The target is an RNA-binding protein with this sequence: MRDVPIRDEVIRLGQLLKYSGLVDSGTEAKHVLTEGLVQVNGEPESRRGRQLRAGDVVALKGDDEPVRITPCPT

The starting binder was a nanobody, numbered here sequentially along its chain: EVQLVESGGGLVQPGGSLRLSCAASGFTLSDRNMSWVRQAPGKGLEWIGRIRVTGLTSYNPSLKSLVTISRDNSKNTLYLQMNSLRAEDTATYYCARGSSRREEMSYWGQGTTVTVSS

Folding the sequences together gives this model.
């Protein structure tokens, strides 16, 4: 499990994929989402705009470890 | 035991082409997202590109016209084809397991050195 802290309360899934380094472009984000390679909290997710918060877990097929969103320290 | 072993490096003339290999053992290559990364002497790591489990490739925009990533699943081997090589392409080339750019990947090869010189 790799922790990824976010600065805001919410990050969109497409932004998270880029922010965490799992994709490098919107085209690549679209590819992984439309090909069914992404799970959020163990469930398939294809929406780039899906809102994520601390505690959410994002898994990418083919990678070793899922990413867990953590809060920004206050 | 997971191992990644790069090979195919050496001395090549400017304008030349070279194909690097990355032999994987301890896992099935096609089940993992894979990346190529290089480090020129005295420089930081530069991400070259990746191939996903679906076969989709993505490349660093500055290198996109010069490189091609492929794999041969029957040989459990990843490839990097490089064309029109220049002196600035002199570097150690690494394969790594993972989608994440940079040093966040779980497994790295030891690297193979390419020198582009007259």
């Amino acid at each position: 499990m790799r922790d990824v802290p976010i600065r805001d309360e919410v990050i969109r899934l497409g932004q998270l994929l880029k922010y965490s380094g799992l994709v490098d472009s919107g085209t690549e984000a679209k590819h992984v989402l439309t090909e069914g390679l992404v799970q959020v909290n163990g469930e398939p997710e294809s929406r780039r705009g899906r809102q994520l918060r601390a505690g959410d877990v994002v898994a990418l097929k083919g990678d070793d470890e899922p990413v867990r969103i953590t809060p920004c320290p206050t | 035991e997971v191992q990644l072993v790069e090979s195919g490096g050496g001395l090549v003339q400017p304008g030349g082409s070279l194909r690097l290999s990355c032999a994987a053992s301890g896992f099935t290559l096609s089940d993992r997202n894979m990346s190529w990364v290089r480090q020129a002497p005295g420089k930081g790591l530069e991400w070259i590109g990746r191939i996903r489990v679906t076969g989709l490739t993505s490349y660093n925009p500055s290198l996109k016209s010069l490189v091609t990533i492929s794999r041969d699943n029957s040989k459990n081997t990843l490839y990097l084809q490089m064309n029109s090589l220049r002196a600035e392409d002199t570097a150690t080339y690494y394969c790594a397991r993972g989608s994440s750019r940079r040093e966040e990947m779980s497994y790295w090869g030891q690297g193979t050195t390419v020198t582009v010189s007259s």

All structures and binding effects below were computed rather than measured, and would need to be confirmed by experiment.

The first design carried R52L in CDR2, which was predicted to be neutral. Binder Arg52 had formed a salt bridge with target Glu28, lain against target Val32 and hydrogen-bonded to the backbone of target Leu22. Leucine only grazed the target, but binder Arg50 took over the backbone bond, which may have offset the loss. The starting sequence remained the parent, the best design so far and the basis for further mutations.

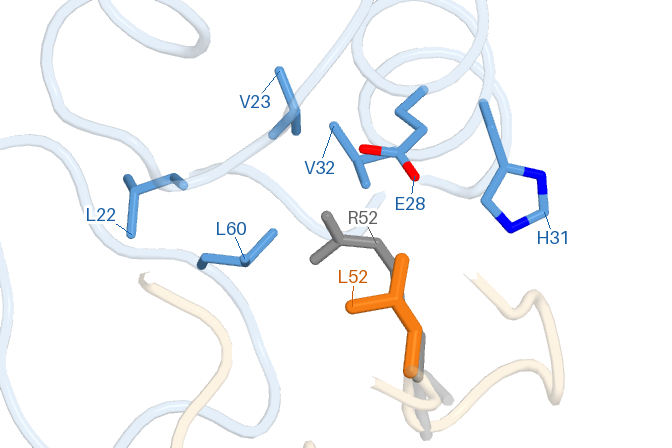
R52L near target Leu22, Glu28, His31 and Val32, with the old side chain in gray, the new one in orange and target residues in blue. In every panel, a dashed line is a polar contact in that particular model; only those that persist from model to model count as bonds in the text.

N33K in CDR1 with S99Y in CDR3 ranked about level with the parent and was not kept. Lys33 replaced a hydrogen bond to target Asp63 with a salt bridge, but gave up the bond to the backbone of target Lys61. Tyr99 lost serine's hydrogen bonding to Asp63. Gains and losses here and elsewhere apparently cancelled.

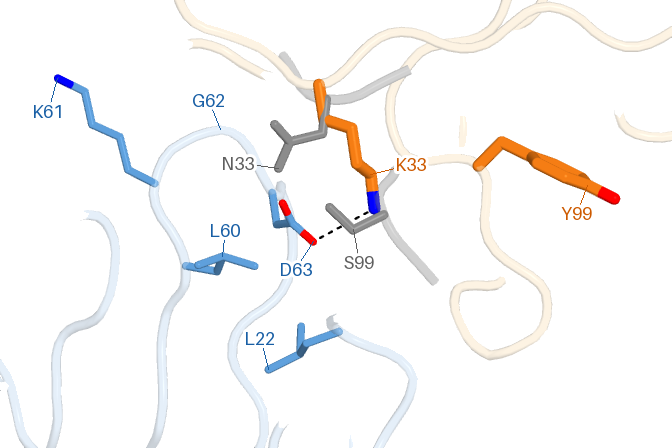
N33K and S99Y beside target Lys61, Gly62 and Asp63.

The CDR2 pair T54S and L56Y left predicted affinity essentially unchanged, so the parent stayed. Ser54 kept the hydrogen bond to target His31 but, lacking threonine's methyl group, no longer touched target Leu37. Tyr56 reached target Glu28 as well as His31.

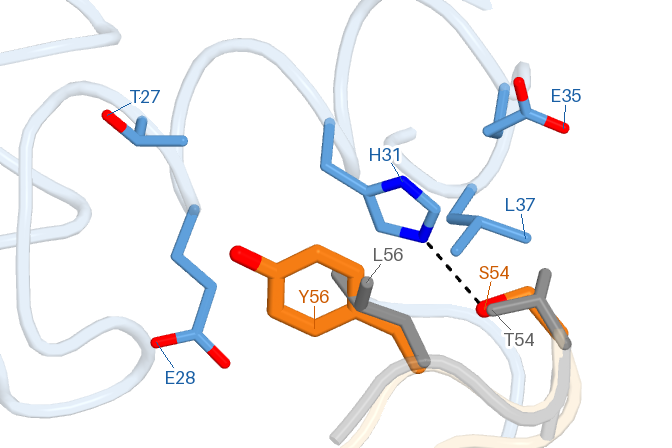
T54S and L56Y with target Glu28, His31 and Leu37.

L56F alone was predicted to be beneficial, and this design became the parent. Leucine had rested on target His31, whereas phenylalanine covered both His31 and Glu28, about a turn apart on a target helix. A flat ring probably fits this surface better than a branched chain. Tyrosine had reached the same residues, so either its hydroxyl or the accompanying T54S may have masked a benefit.

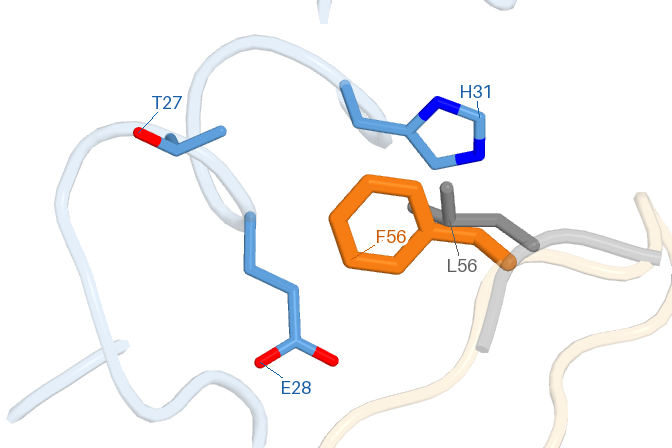
L56F against target Thr27, Glu28 and His31.

Combining R32K in CDR1 with R97K in CDR3 decreased predicted affinity, and the pair was dropped. Both lysines preserved the arginines' salt bridges to target Asp64. However, binder Ser106 lost its hold on Asp64, and binder Arg102 came close to the like-charged target Arg2. Conserving charge did not conserve the surrounding contacts, though neither mutation could be singled out.

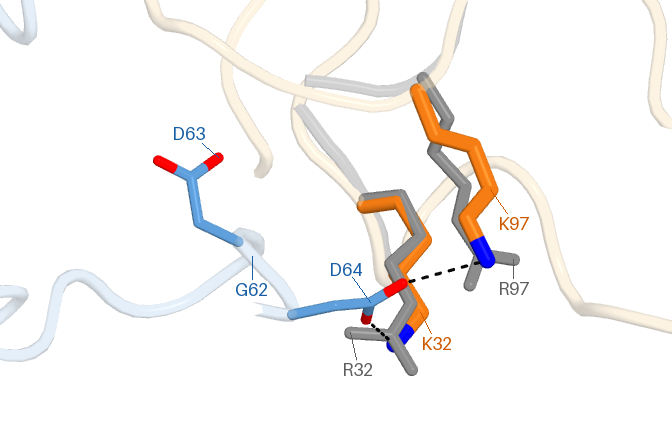
R32K and R97K around target Asp63 and Asp64.

A design with R97L and E103R, both in CDR3, ranked worse than the parent. Leucine could not replace the salt bridge from binder Arg97 to target Asp64, and binder Ser106 again let go of that aspartate. Position 103 had no lasting target contact with either side chain, which made the loss of Arg97 the likelier cause.

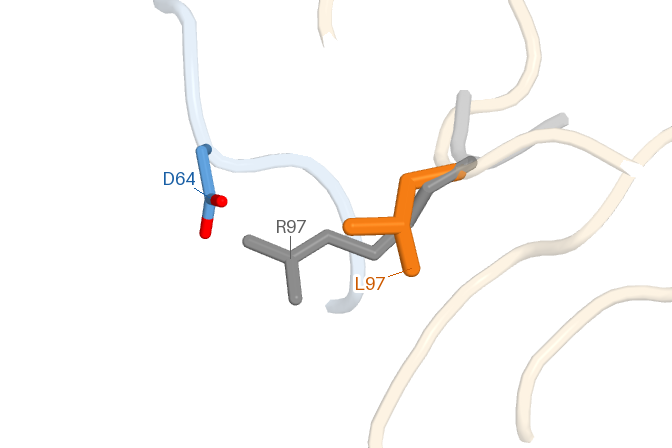
R97L next to target Asp64.

R32K together with R52F was predicted to stabilize the complex, and both were carried forward. Lys32 retained the salt bridge to target Asp64. Phe52 gave up arginine's polar bonds but still lay against target Glu28 and Val32, while binder Arg50 picked up the backbone of target Leu22. Nearby, binder Val53 gained contact with target Leu37, and binder Ser58 replaced Phe56 in packing against Glu28. The ring at 52 may have filled space that leucine could not.

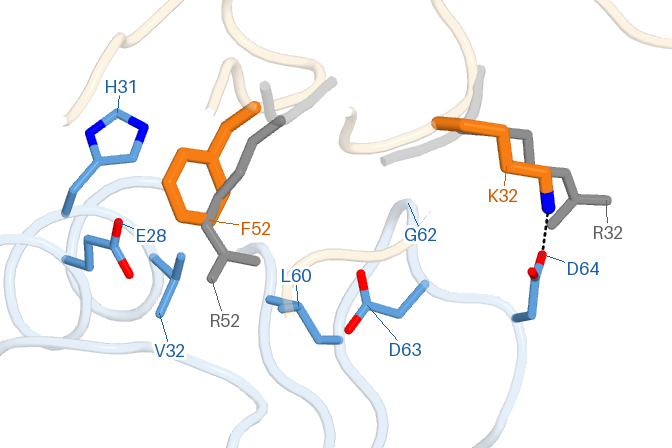
R52F and R32K with target Glu28, Val32 and Asp64.

The predicted effect of N33D with the CDR3 mutation S106R was neutral, and neither was retained. Asp33 stayed against target Gly62 but lost asparagine's hydrogen bonds to target Lys61 and Asp63. Arg106 exchanged a hydrogen bond to target Asp64 for a salt bridge to target Glu65, possibly compensating.

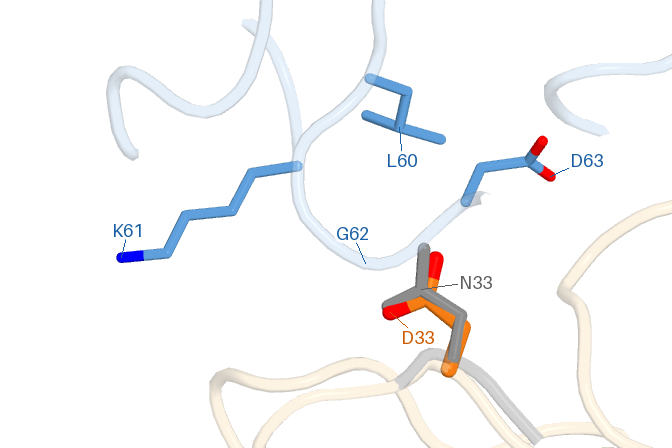
N33D beside target Lys61, Gly62 and Asp63.

The reversion K32R ranked about the same as the parent, which kept Lys32. Either side chain paired with target Asp64. Their equivalence pointed to R52F as the source of the gain with R32K and R52F, and suggested that R97K had been the costly half of the double lysine design.

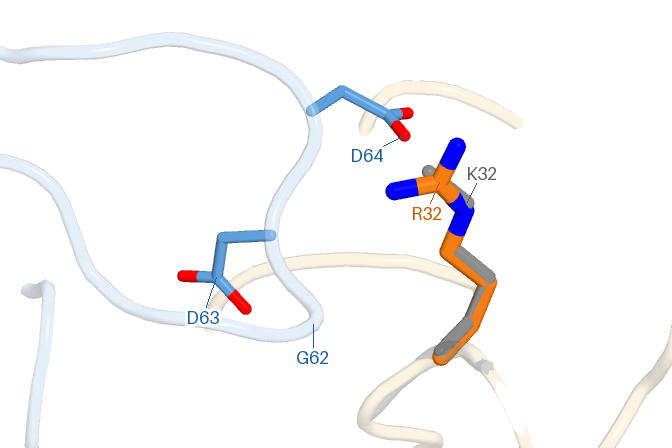
K32R near target Gly62, Asp63 and Asp64.

T54D with F56L was predicted to be deleterious. Binder Thr54 had nestled among target His31, Glu35 and Leu37. Aspartate kept the hydrogen bond to His31, lost the packing and put a negative charge near Glu35. Leu56 still touched His31, but without an aromatic face. This design alone could not divide the cost between them.

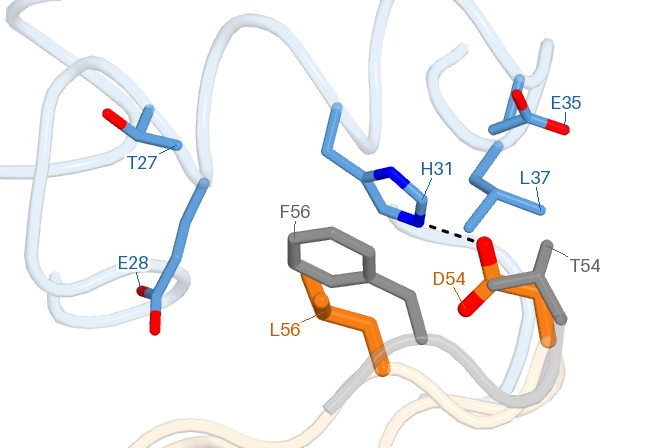
T54D and F56L with target His31, Glu35 and Leu37.

Predicted affinity decreased sharply with the CDR2 mutations T54W and S58Y. Trp54 contacted target Glu35 and Leu37 but lost the hydrogen bond to target His31. Tyr58 bonded to His31 in place of serine's partner, target Glu28, and binder Val53 came away from Leu37. Bulky rings may have crowded a region where small hydroxyl side chains had fitted closely, although neither mutation was tested alone.

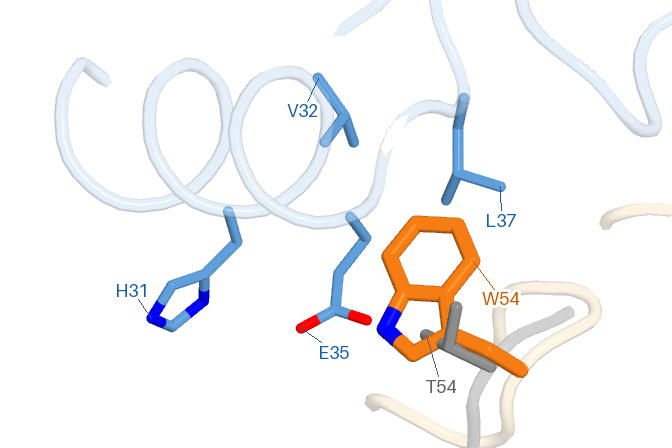
T54W among target His31, Val32, Glu35 and Leu37.

S99I made no appreciable difference to the ranking and was not adopted. In this parent, binder Ser99 only brushed target Asp63, and isoleucine made similarly faint contact with target Arg2 and Asp63. There seemed to be little for a hydrophobic side chain to bury.

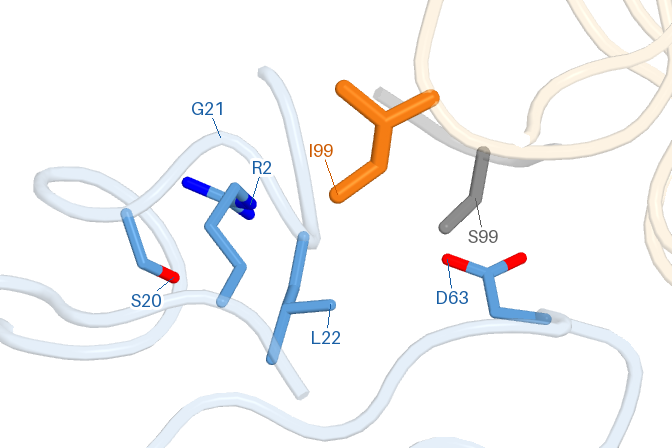
S99I near target Arg2 and Asp63, with the old binder superimposed on the new pose.

S99G with Y107W, both in CDR3, was predicted to be neutral, leaving the parent in place. Gly99 had no persistent target contact, and Trp107 skimmed target Asp64 much as tyrosine had. Both positions appeared peripheral.

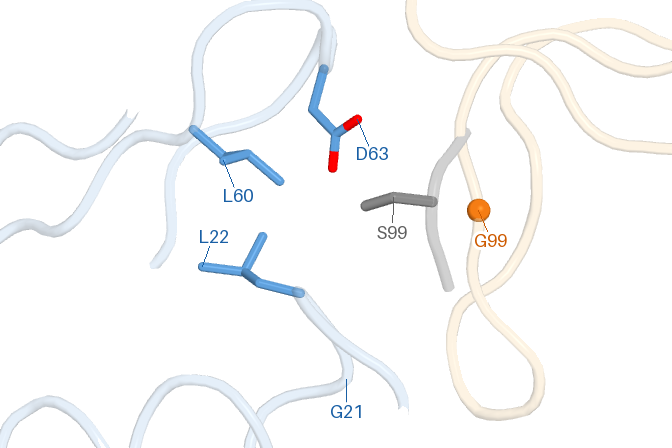
S99G with target Gly21, Leu22 and Asp63.

On its own, T54D ranked level with the parent and was not kept. Asp54 again held the hydrogen bond to target His31 while sitting near target Glu35, and binder Val53 shifted from target Leu37 to Lys61. Since aspartate was tolerated, the earlier penalty with F56L probably came mainly from removing the Phe56 ring.

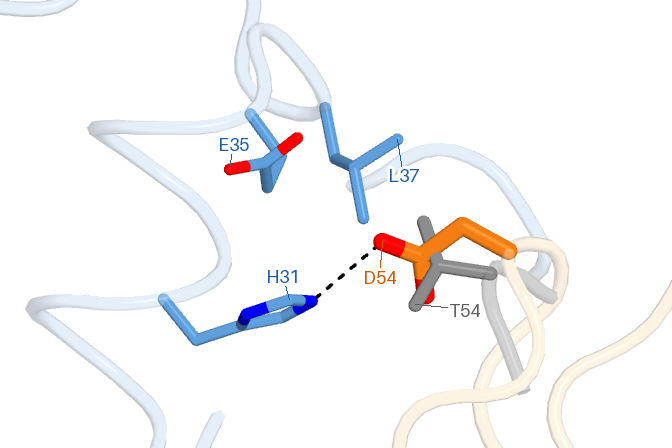
T54D beside target His31, Glu35 and Leu37.

The CDR1 mutation D31T had a negligible predicted effect, and the parent was unchanged. Aspartate and threonine each made only glancing contact with target Gly62, so the charge here seemed to matter little.

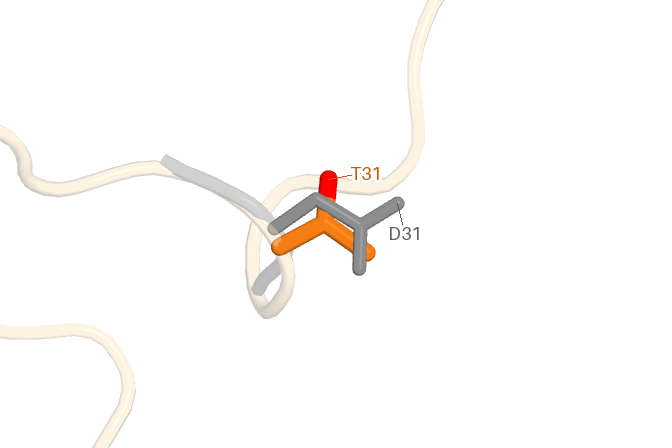
D31T, with no target residue near enough to be drawn.

R50F and F56Y in CDR2 were together predicted to destabilize the complex. Binder Arg50 had formed salt bridges with target Asp24 and Glu28 and a hydrogen bond to the backbone of target Leu22. Phe50 lost all of these, whereas Tyr56 still lay on target His31. Removing a positive charge from this acidic patch was the more plausible cause.

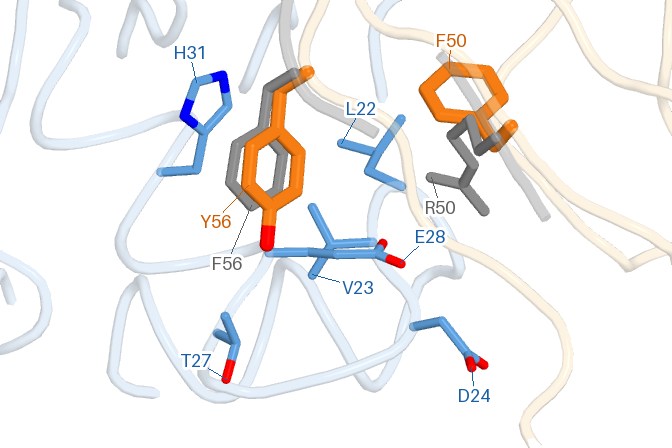
R50F and F56Y with target Leu22, Asp24, Glu28 and His31.

For V53W in CDR2, the predicted effect was negative. Tryptophan kept valine's contact with target Leu37 and added packing and a backbone hydrogen bond at target Lys61. Its neighbour, binder Thr54, lost its packing against target His31 and Glu35, so the larger residue may have won its contacts at the expense of the loop's fit.

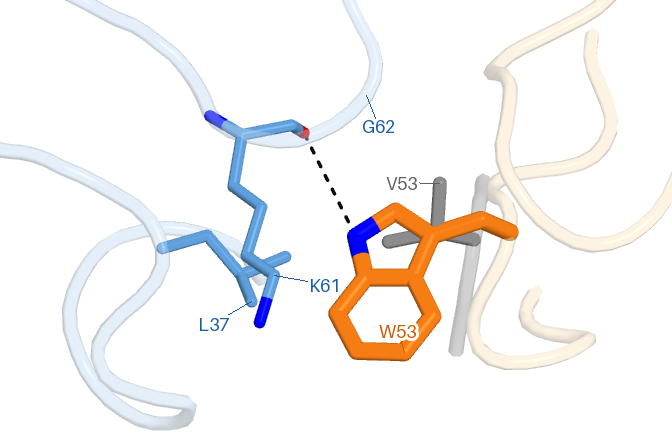
V53W against target Leu37, Lys61 and Gly62.

With R102P and E104Y in CDR3, predicted affinity increased, and both mutations were kept. Binder Arg102 had hovered at the edge of target Arg2, and Glu104 had no stable target partner in the parent. Tyr104 now lay against Arg2, while Pro102 stayed off the target. Elsewhere, binder Arg50 gained a salt bridge to target Asp63, binder Phe52 reached target His31, and binder Arg101 bonded to the backbone of target Lys18. An aromatic ring suits arginine's flat cationic group, and proline may have eased repulsion or shaped the loop, but their contributions were not separated.

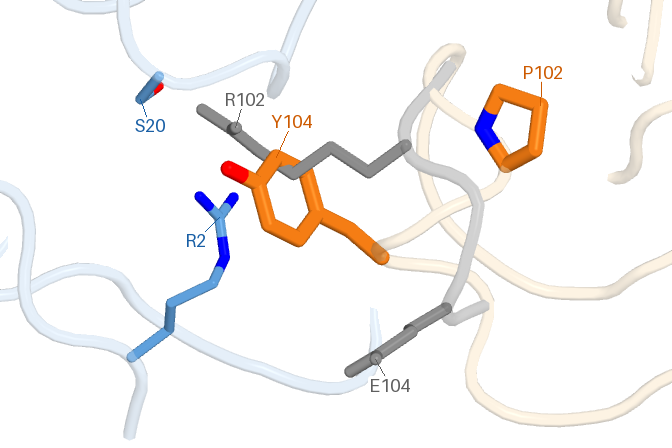
E104Y and R102P near target Arg2 and Ser20, with the old binder superimposed on the new pose.

This design was the best overall, carrying R32K, R52F, L56F, R102P and E104Y. It ranked far better than the start, and its interface was predicted with confidence.

Its sequence was: EVQLVESGGGLVQPGGSLRLSCAASGFTLSDKNMSWVRQAPGKGLEWIGRIFVTGFTSYNPSLKSLVTISRDNSKNTLYLQMNSLRAEDTATYYCARGSSRPEYMSYWGQGTTVTVSS

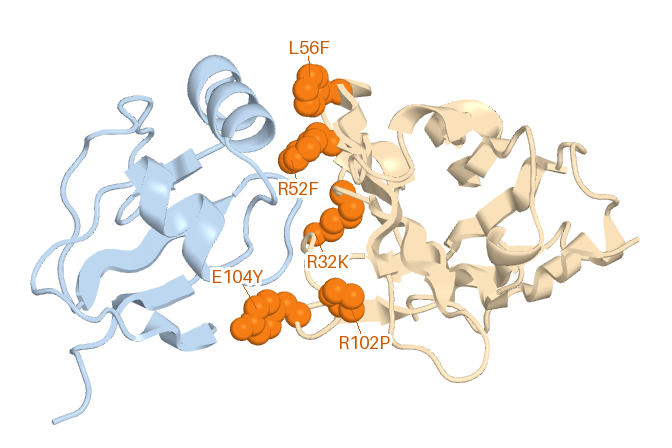
The whole final complex, with the target in pale blue, the binder in pale orange and side chains that differ from the start as orange spheres.

Overall, the predictions favored a binder whose CDR2 covered the target helix bearing Glu28, His31 and Val32. That meant phenylalanine at binder positions 52 and 56, compact Val53 against target Leu37, and small hydrogen-bonding residues at 54 and 58. The target's acidic residues were best met by positive charge, with binder Arg50 facing Glu28 and Asp63, and binder Arg97 plus lysine or arginine at 32 facing Asp64. Binder Asn33 and Ser106 added hydrogen bonds along the target loop from Lys61 to Asp64, and Pro102 with Tyr104 was the preferred combination near target Arg2.

Binder positions 31, 99 and 107 tolerated the mutations tried without benefiting. The predictions disfavored designs that replaced Arg50 or Arg97, returned Phe56 to leucine, or put bulky aromatics at 53 or at 54 and 58 together.